The target is a PTS EIIA type-2 domain-containing protein from an unclassified Rhizobium, part of a family that passes phosphate along during sugar uptake. The binder is a 68-residue miniprotein. Everything here, structures and outcomes alike, is a computed prediction; nobody has measured the binding.

Target sequence: MLLSDCLPLENVVVNLSASSKRELIGKLTDVAARKTGADAAAILKAITTREELGSTGVGNGVAMPHAAVAGLDASFCMFVRLPKPVEFEAVDDVPVDLVVLVLTPAISQGQNLNVLSCAARRLRDCNVLSAVRTARSAEEVFLVLTNEQVS

Starting design: SLSPRERFERVLRALTPLAEEMAPEEKLREFFERSKRVYEEARKNGDKGYRRGIRSLRQLAKDVLGLQ

The two are predicted to dock like this:
Amino acid sequence: MLLSDCLPLENVVVNLSASSKRELIGKLTDVAARKTGADAAAILKAITTREELGSTGVGNGVAMPHAAVAGLDASFCMFVRLPKPVEFEAVDDVPVDLVVLVLTPAISQGQNLNVLSCAARRLRDCNVLSAVRTARSAEEVFLVLTNEQVS
Amino acid sequence: SLSPRERFERVLRALTPLAEEMAPEEKLREFFERSKRVYEEARKNGDKGYRRGIRSLRQLAKDVLGLQ
Repeated sequence: MLLSDCLPLENVVVNLSASSKRELIGKLTDVAARKTGADAAAILKAITTREELGSTGVGNGVAMPHAAVAGLDASFCMFVRLPKPVEFEAVDDVPVDLVVLVLTPAISQGQNLNVLSCAARRLRDCNVLSAVRTARSAEEVFLVLTNEQVS
Repeated sequence: SLSPRERFERVLRALTPLAEEMAPEEKLREFFERSKRVYEEARKNGDKGYRRGIRSLRQLAKDVLGLQ
């Protein structure tokens, strides 16, 4: 699976801002609810419940919040760049400026594994992180993220 | 601010559900075996042990989960 298989251009968001982890999760929820039509309260509860198990801030300014959501019809993937990093309790204590939100239908457990692993693999590359952080538009971010090589 | 032990436990708590969600079965077994050994070694040496243990957990996340 490539990131281009699950991340459309319209789901790349630049300059969403938040001053706290709670505010960030709330704004991510509101955007996801508008894009999917799913219930915002259900999304918020699902993300918050998963985050309480342990932070999805995986390092180097990257977080991968994810959850199975009751009432969601199809898998949803969204990439967000923040203009100012937000404290996220990440494993390396680095504040987060890059977010991959992954939501799946509650009856489709296991599909998160492919999307999360794909995002982690792409965002492990320091050249990708640098290019995403210096990109001038959502379109440029999208092209950087989806220009993947299969060997 | 968190003590080295508290920080170690926070990192382990964050990585464990990620391993369950992301790692194939053989990697998941490796994760639990190595993290148990890392924890046992970390607690032997106070704050110094926990700080070293945090670095070991981050390397484990790289090796098993492909994280940074």

Let's look at how the starting design sat. Most of the contact came from the binder's first helix. Near its beginning, binder Arg7 and Arg10 formed salt bridges with target Asp93, while binder Val11 and Leu15 rested on target Val91. Binder Arg13 hydrogen-bonded to the backbone of target Glu52 and Leu53. Further along, binder Pro17 touched target Arg50 and Leu53, binder Glu21 paired with target Arg50 and His66, and binder Met22 sat against target Met64 and Leu116. Binder Arg58, on the third helix, reached the backbone of target Val91, and the binder's tail, Leu67 and Gln68, lay near target Val58, Asn60 and Arg124. That was our first working design.

## Round 1: arginine 13 to histidine

This change ranked far worse, so the working design stayed as it was. Arg13 had hydrogen-bonded to the backbone of target Glu52 and Leu53 and covered Leu53. His13 only grazed target Leu53 and Gly54. Binder Arg10 gained a salt bridge with target Glu89, but Met22 lost Leu116. Histidine is shorter than arginine, which probably cost it the reach.

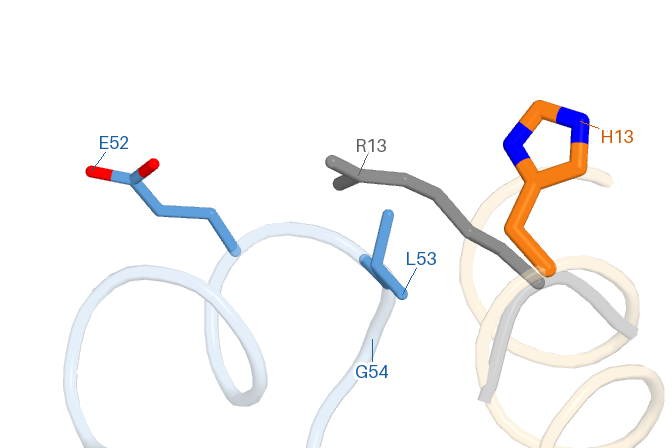
Arginine 13 to histidine, with the old side chain gray, the new one orange, and target Glu52, Leu53 and Gly54 blue. In every panel, a dashed line is a polar contact in that particular model; the text goes by what most predictions agree on, which may be fewer bonds.

## Round 2: glutamate 21 to aspartate

The variant was predicted to bind far more weakly, and we kept the working design. Glu21 had made a salt bridge with target Arg50 and a hydrogen bond to target His66. With Asp21, the model found no binding arrangement it could trust. The charge was still there, so the shorter side chain is the likely problem.

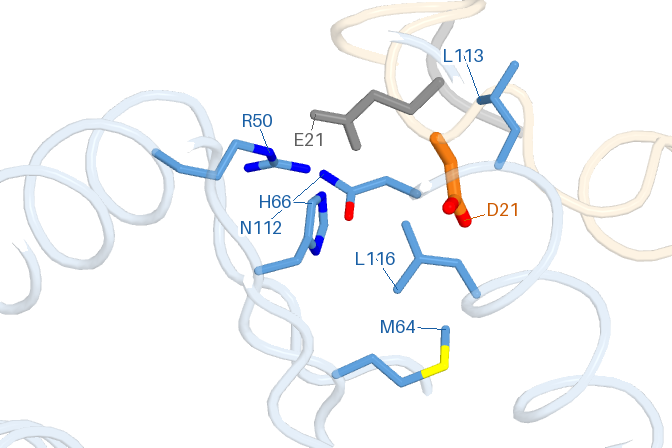
Glutamate 21 to aspartate, laid onto the earlier design's pose, near target Arg50, His66 and Leu116.

## Round 3: arginine 13 to tyrosine

Back to binder position 13, and the change was computed to be unfavorable. It was not carried forward. Like histidine, Tyr13 merely brushed target Leu53 and Gly54, and arginine's hydrogen bonds to the backbone of Glu52 and Leu53 were gone. An aromatic ring apparently did not replace a long, charged side chain here.

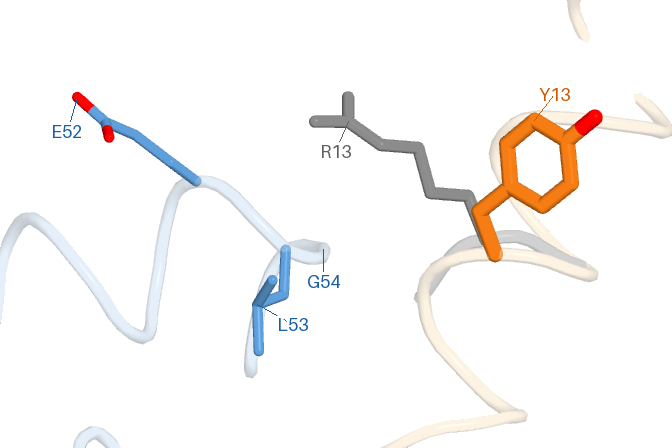
Arginine 13 to tyrosine, with target Glu52, Leu53 and Gly54.

## Round 4: glutamate 21 to alanine

Alanine ranked far worse than the working design, which therefore stood. It removed nearly the whole side chain, and with it any means of pairing with target Arg50 or His66. The model no longer placed the binder reliably, plausibly because nothing answered the charge on Arg50.

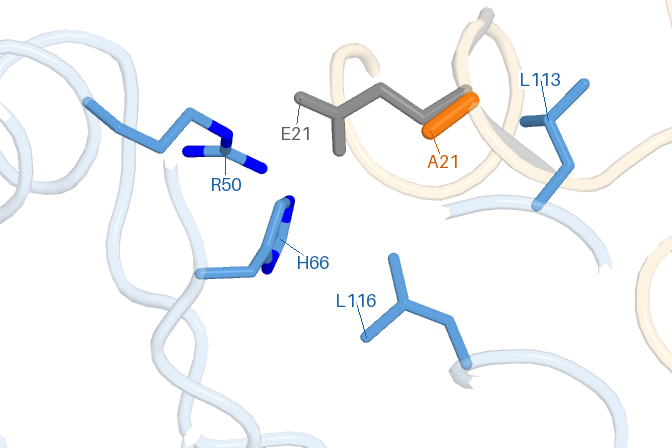
Glutamate 21 to alanine, laid onto the earlier design's pose, with target Arg50, His66, Leu113 and Leu116.

## Round 5: glutamate 21 to histidine

Much weaker binding was predicted for this one too, and the working design was unchanged. Histidine is polar, but it lacks glutamate's negative charge, so the salt bridge to target Arg50 could not be kept. Again no dependable pose emerged, so we cannot say what His21 would touch.

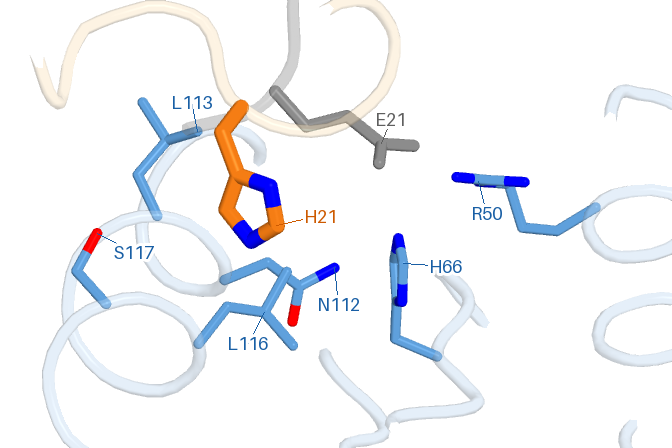
Glutamate 21 to histidine, laid onto the earlier design's pose, near target Arg50, His66 and Ser117.

## Round 6: leucine 67 to lysine

At the binder's tail, this change was computed to be strongly unfavorable, and we set it aside. Leu67 had rested against target Val58, one greasy side chain on another. Lysine brought a positive charge to that spot, which likely suits valine poorly. The predicted complex lost its definition.

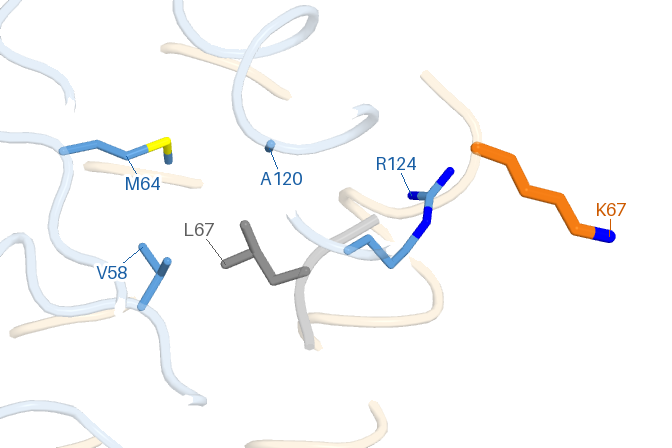
Leucine 67 to lysine, laid onto the earlier design's pose, with target Val58, Met64, Ala120 and Arg124.

## Round 7: glutamate 21 to phenylalanine

Phenylalanine ranked far worse, and the working design held its place. It has bulk to offer, but no charge for target Arg50 and no hydrogen bond for target His66. The model could not commit to a binding mode, which suggests that size alone was no substitute.

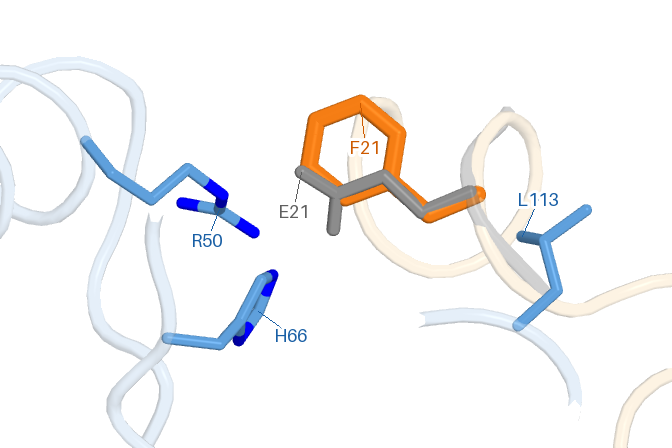
Glutamate 21 to phenylalanine, laid onto the earlier design's pose, with target Arg50, His66 and Leu113.

## Round 8: glutamate 21 to leucine

Here, too, the prediction was far weaker binding, with nothing carried forward. Leucine is closer to glutamate in size than phenylalanine is, yet equally unable to pair with target Arg50. The interface again came out unresolved, consistent with a need for charge at this position.

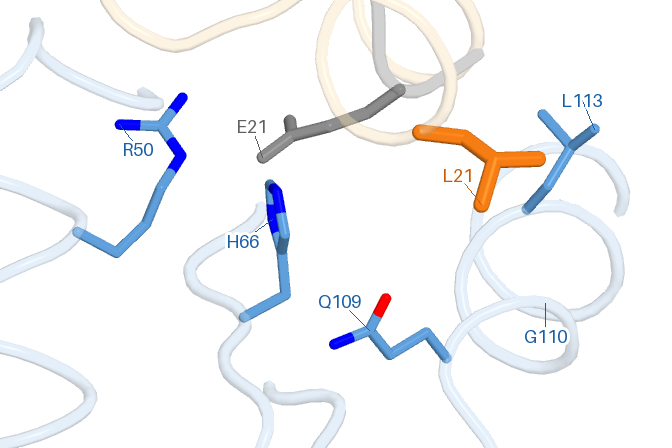
Glutamate 21 to leucine, with target Arg50, His66, Gln109, Gly110 and Leu113.

## Round 9: alanine 14 to leucine

This change ranked worse, and we stayed with the working design. Ala14 had only skimmed target Gly54, Ser55 and Val91. Leu14 pressed firmly on all three, and binder Arg10 gained a hydrogen bond to the backbone of target Glu89. But neighboring Arg13 lost its contacts with Glu52 and Leu53. The extra bulk probably cost more there than it earned.

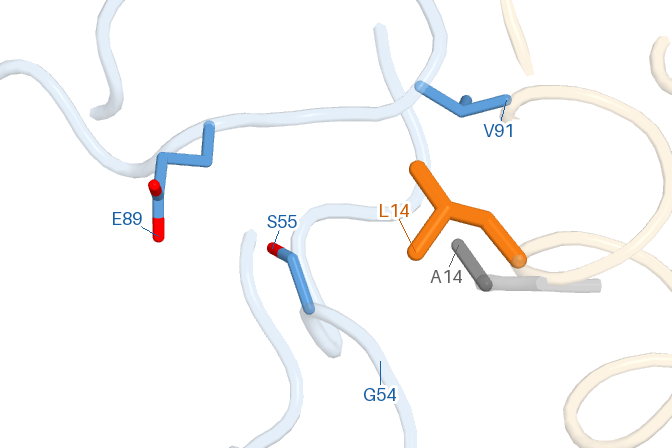
Alanine 14 to leucine, with target Gly54, Ser55, Glu89 and Val91.

## Round 10: alanine 14 to lysine

Lysine at the same binder position was also predicted to bind more weakly, so alanine remained. Lys14 hydrogen-bonded to the backbone of target Glu89 and lay against Val91, yet the whole binder shifted. Arg7 and Arg10 lost their salt bridges with target Asp93, and Val11 lost Val91, though binder Leu18 picked up Val58. A larger side chain seems to have disturbed its neighbors once more.

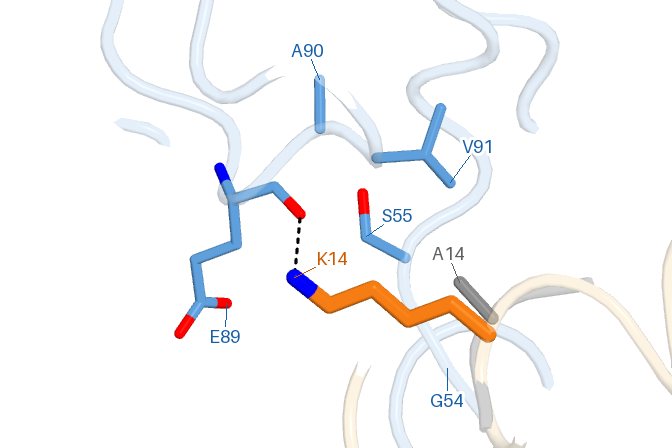
Alanine 14 to lysine, with target Gly54, Ser55, Glu89, Ala90 and Val91.

## Round 11: glutamate 21 to lysine

Reversing the charge was computed to be highly unfavorable, and the working design went on unaltered. Lys21 would set a positive side chain where target Arg50, also positive, had been paired with glutamate. Repulsion is a reasonable inference, although without a trustworthy pose we cannot see it directly.

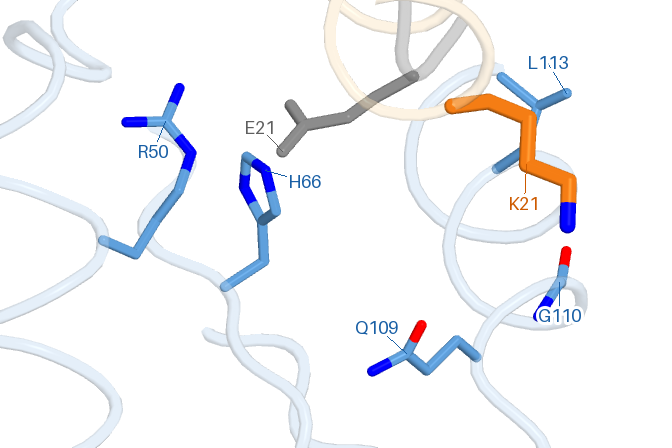
Glutamate 21 to lysine, with target Arg50, His66, Gln109, Gly110 and Leu113.

## Round 12: methionine 22 to histidine

One position along, this change ranked far worse and was not kept. Met22 had nestled against target Met64 and Leu116, both greasy. Histidine is more polar and probably fits such company less well. The model gave no clear account of how the variant would bind.

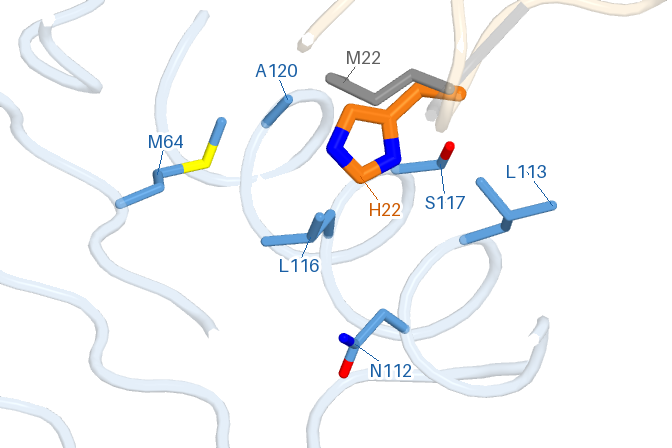
Methionine 22 to histidine, laid onto the earlier design's pose, near target Met64, Leu113 and Leu116.

## Round 13: arginine 58 to tryptophan

On the binder's third helix, tryptophan was predicted to bind more weakly than arginine, and arginine stayed. Arg58 had hydrogen-bonded to the backbone of target Val91 and touched Asp92. Trp58 lay on both residues but gave up the hydrogen bond. That loss may have mattered, or the ring may simply have been too large; the contacts don't decide it.

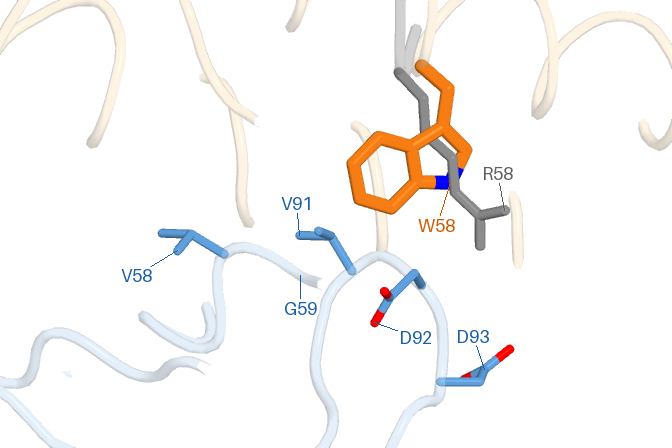
Arginine 58 to tryptophan, with target Val58, Gly59, Val91, Asp92 and Asp93.

## Round 14: arginine 58 to leucine

The same position again, and this time the change ranked better. Leucine 58 became part of the working design. It also gave up the hydrogen bond, and it touched only target Val91. So the lost bond was evidently affordable, and a compact greasy side chain against valine seems to suit this spot better than a bulky ring.

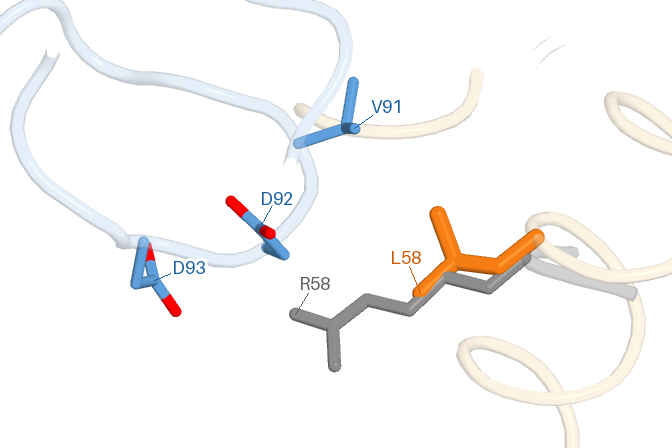
Arginine 58 to leucine, with target Val91, Asp92 and Asp93.

## Round 15: lysine 62 to glutamine

Against the new working design, this change made next to no difference, and lysine was retained. Both side chains only grazed target Arg124. Elsewhere, binder Arg10 gained a hydrogen bond to the backbone of target Ala90 while Gln68 lost one to the backbone of Arg124. A side chain so lightly engaged probably has little say.

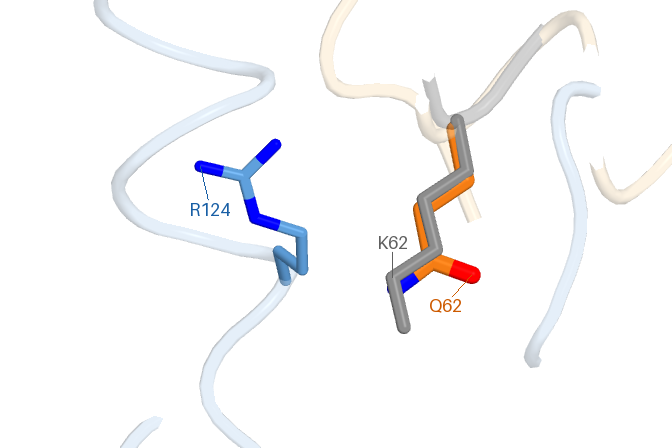
Lysine 62 to glutamine, with target Arg124.

## Round 16: glutamate 21 to glutamine

Glutamine ranked far worse, leaving the working design in place. It is nearly glutamate's size and can still hydrogen-bond, but it carries no charge. The model again lost a believable pose, which points to the negative charge facing target Arg50 as something the design could not spare.

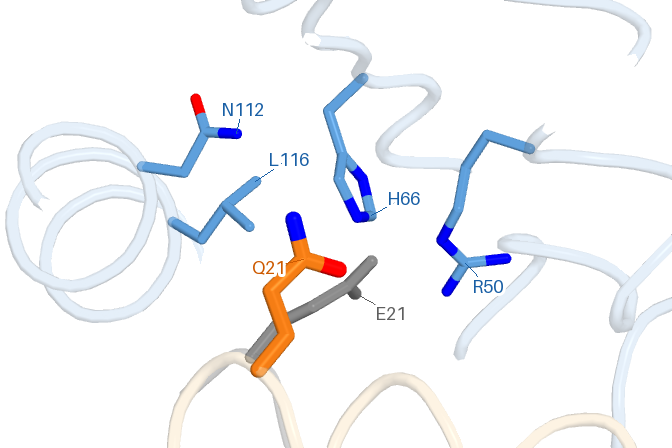
Glutamate 21 to glutamine, laid onto the earlier design's pose, with target Arg50, His66, Asn112 and Leu116.

## Round 17: glutamine 68 to proline

At the last binder residue, proline was predicted to bind more tightly, and it joined the working design. Gln68 had touched target Asn60 and Arg124 and hydrogen-bonded to the backbone of Arg124. Pro68 rested instead on target Val58, Val62 and Leu123. Trading a polar side chain for a nonpolar one likely suited that greasy patch.

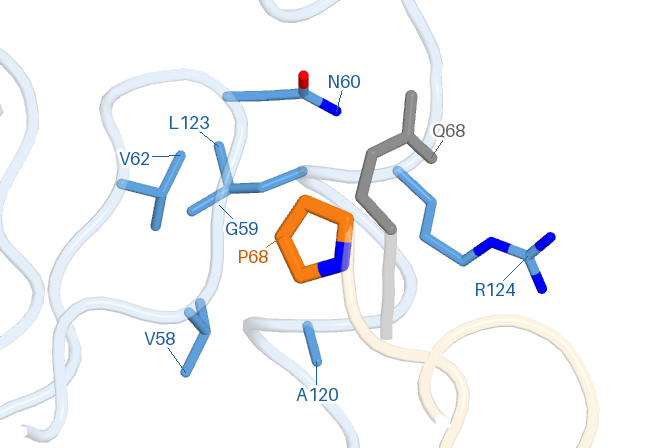
Glutamine 68 to proline, near target Val58, Val62, Leu123 and Arg124.

## Round 18: valine 11 to isoleucine

This change came out level with the working design, so valine stayed. Both side chains rested on target Val91, and binder Met22 gained a hydrogen bond from its own backbone to target Ser117. One extra carbon on an already greasy side chain apparently changed little.

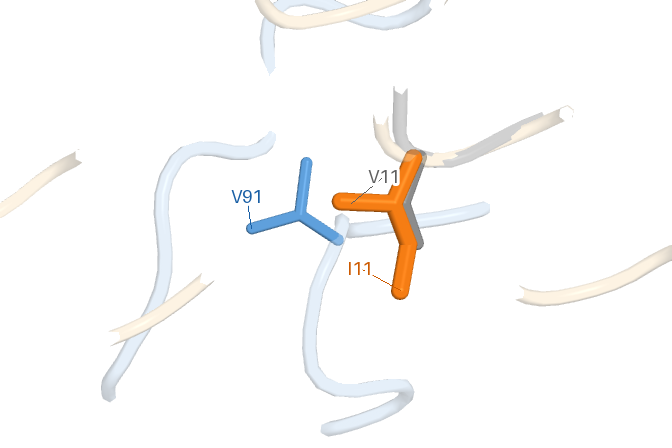
Valine 11 to isoleucine, with target Val91.

## Where the design ended up

The best design overall was the start plus two changes, arginine 58 to leucine and glutamine 68 to proline. Together they ranked far better than the starting design, with a confidently predicted interface.

Final design: SLSPRERFERVLRALTPLAEEMAPEEKLREFFERSKRVYEEARKNGDKGYRRGIRSLLQLAKDVLGLP

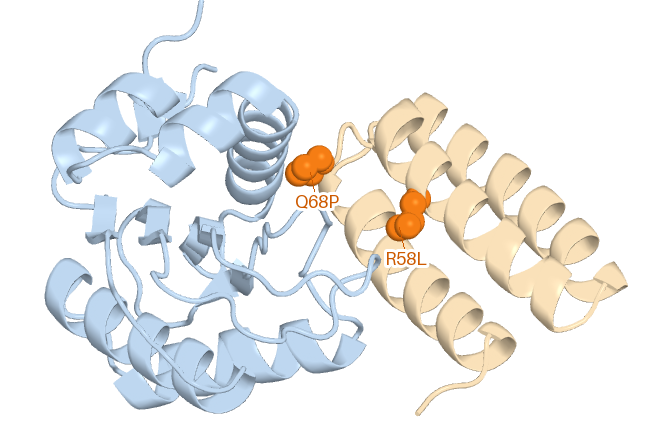
The whole final complex, target pale blue and binder pale orange, with the changed side chains, Leu58 and Pro68, as orange spheres.

## What this target wants from a binder

The predictions favor a first helix that carries most of the interface. Its firmest demand is at binder position 21, facing target Arg50 and His66: a negative charge on a side chain of glutamate's length. Aspartate, glutamine, lysine and every other replacement tried there fared far worse. Position 13 favors arginine, long enough to reach the backbone of target Glu52 and Leu53; histidine and tyrosine both fell short. Position 14 favors something small, since leucine and lysine each gained contacts of their own while neighbors lost theirs.

Greasy side chains are favored where the target is greasy. Methionine 22 and leucine 67 each did far better than the one polar or charged replacement tried. Position 11 accepts valine or isoleucine against target Val91. Position 58 favors leucine over arginine, and arginine over tryptophan, so avoid bulk there. At the tail, proline 68 was preferred to glutamine beside target Val58, Val62 and Leu123. Position 62 looks tolerant, on the evidence of a single swap. Binder Arg7 and Arg10, which pair with target Asp93, were never changed themselves, so their importance is only presumed.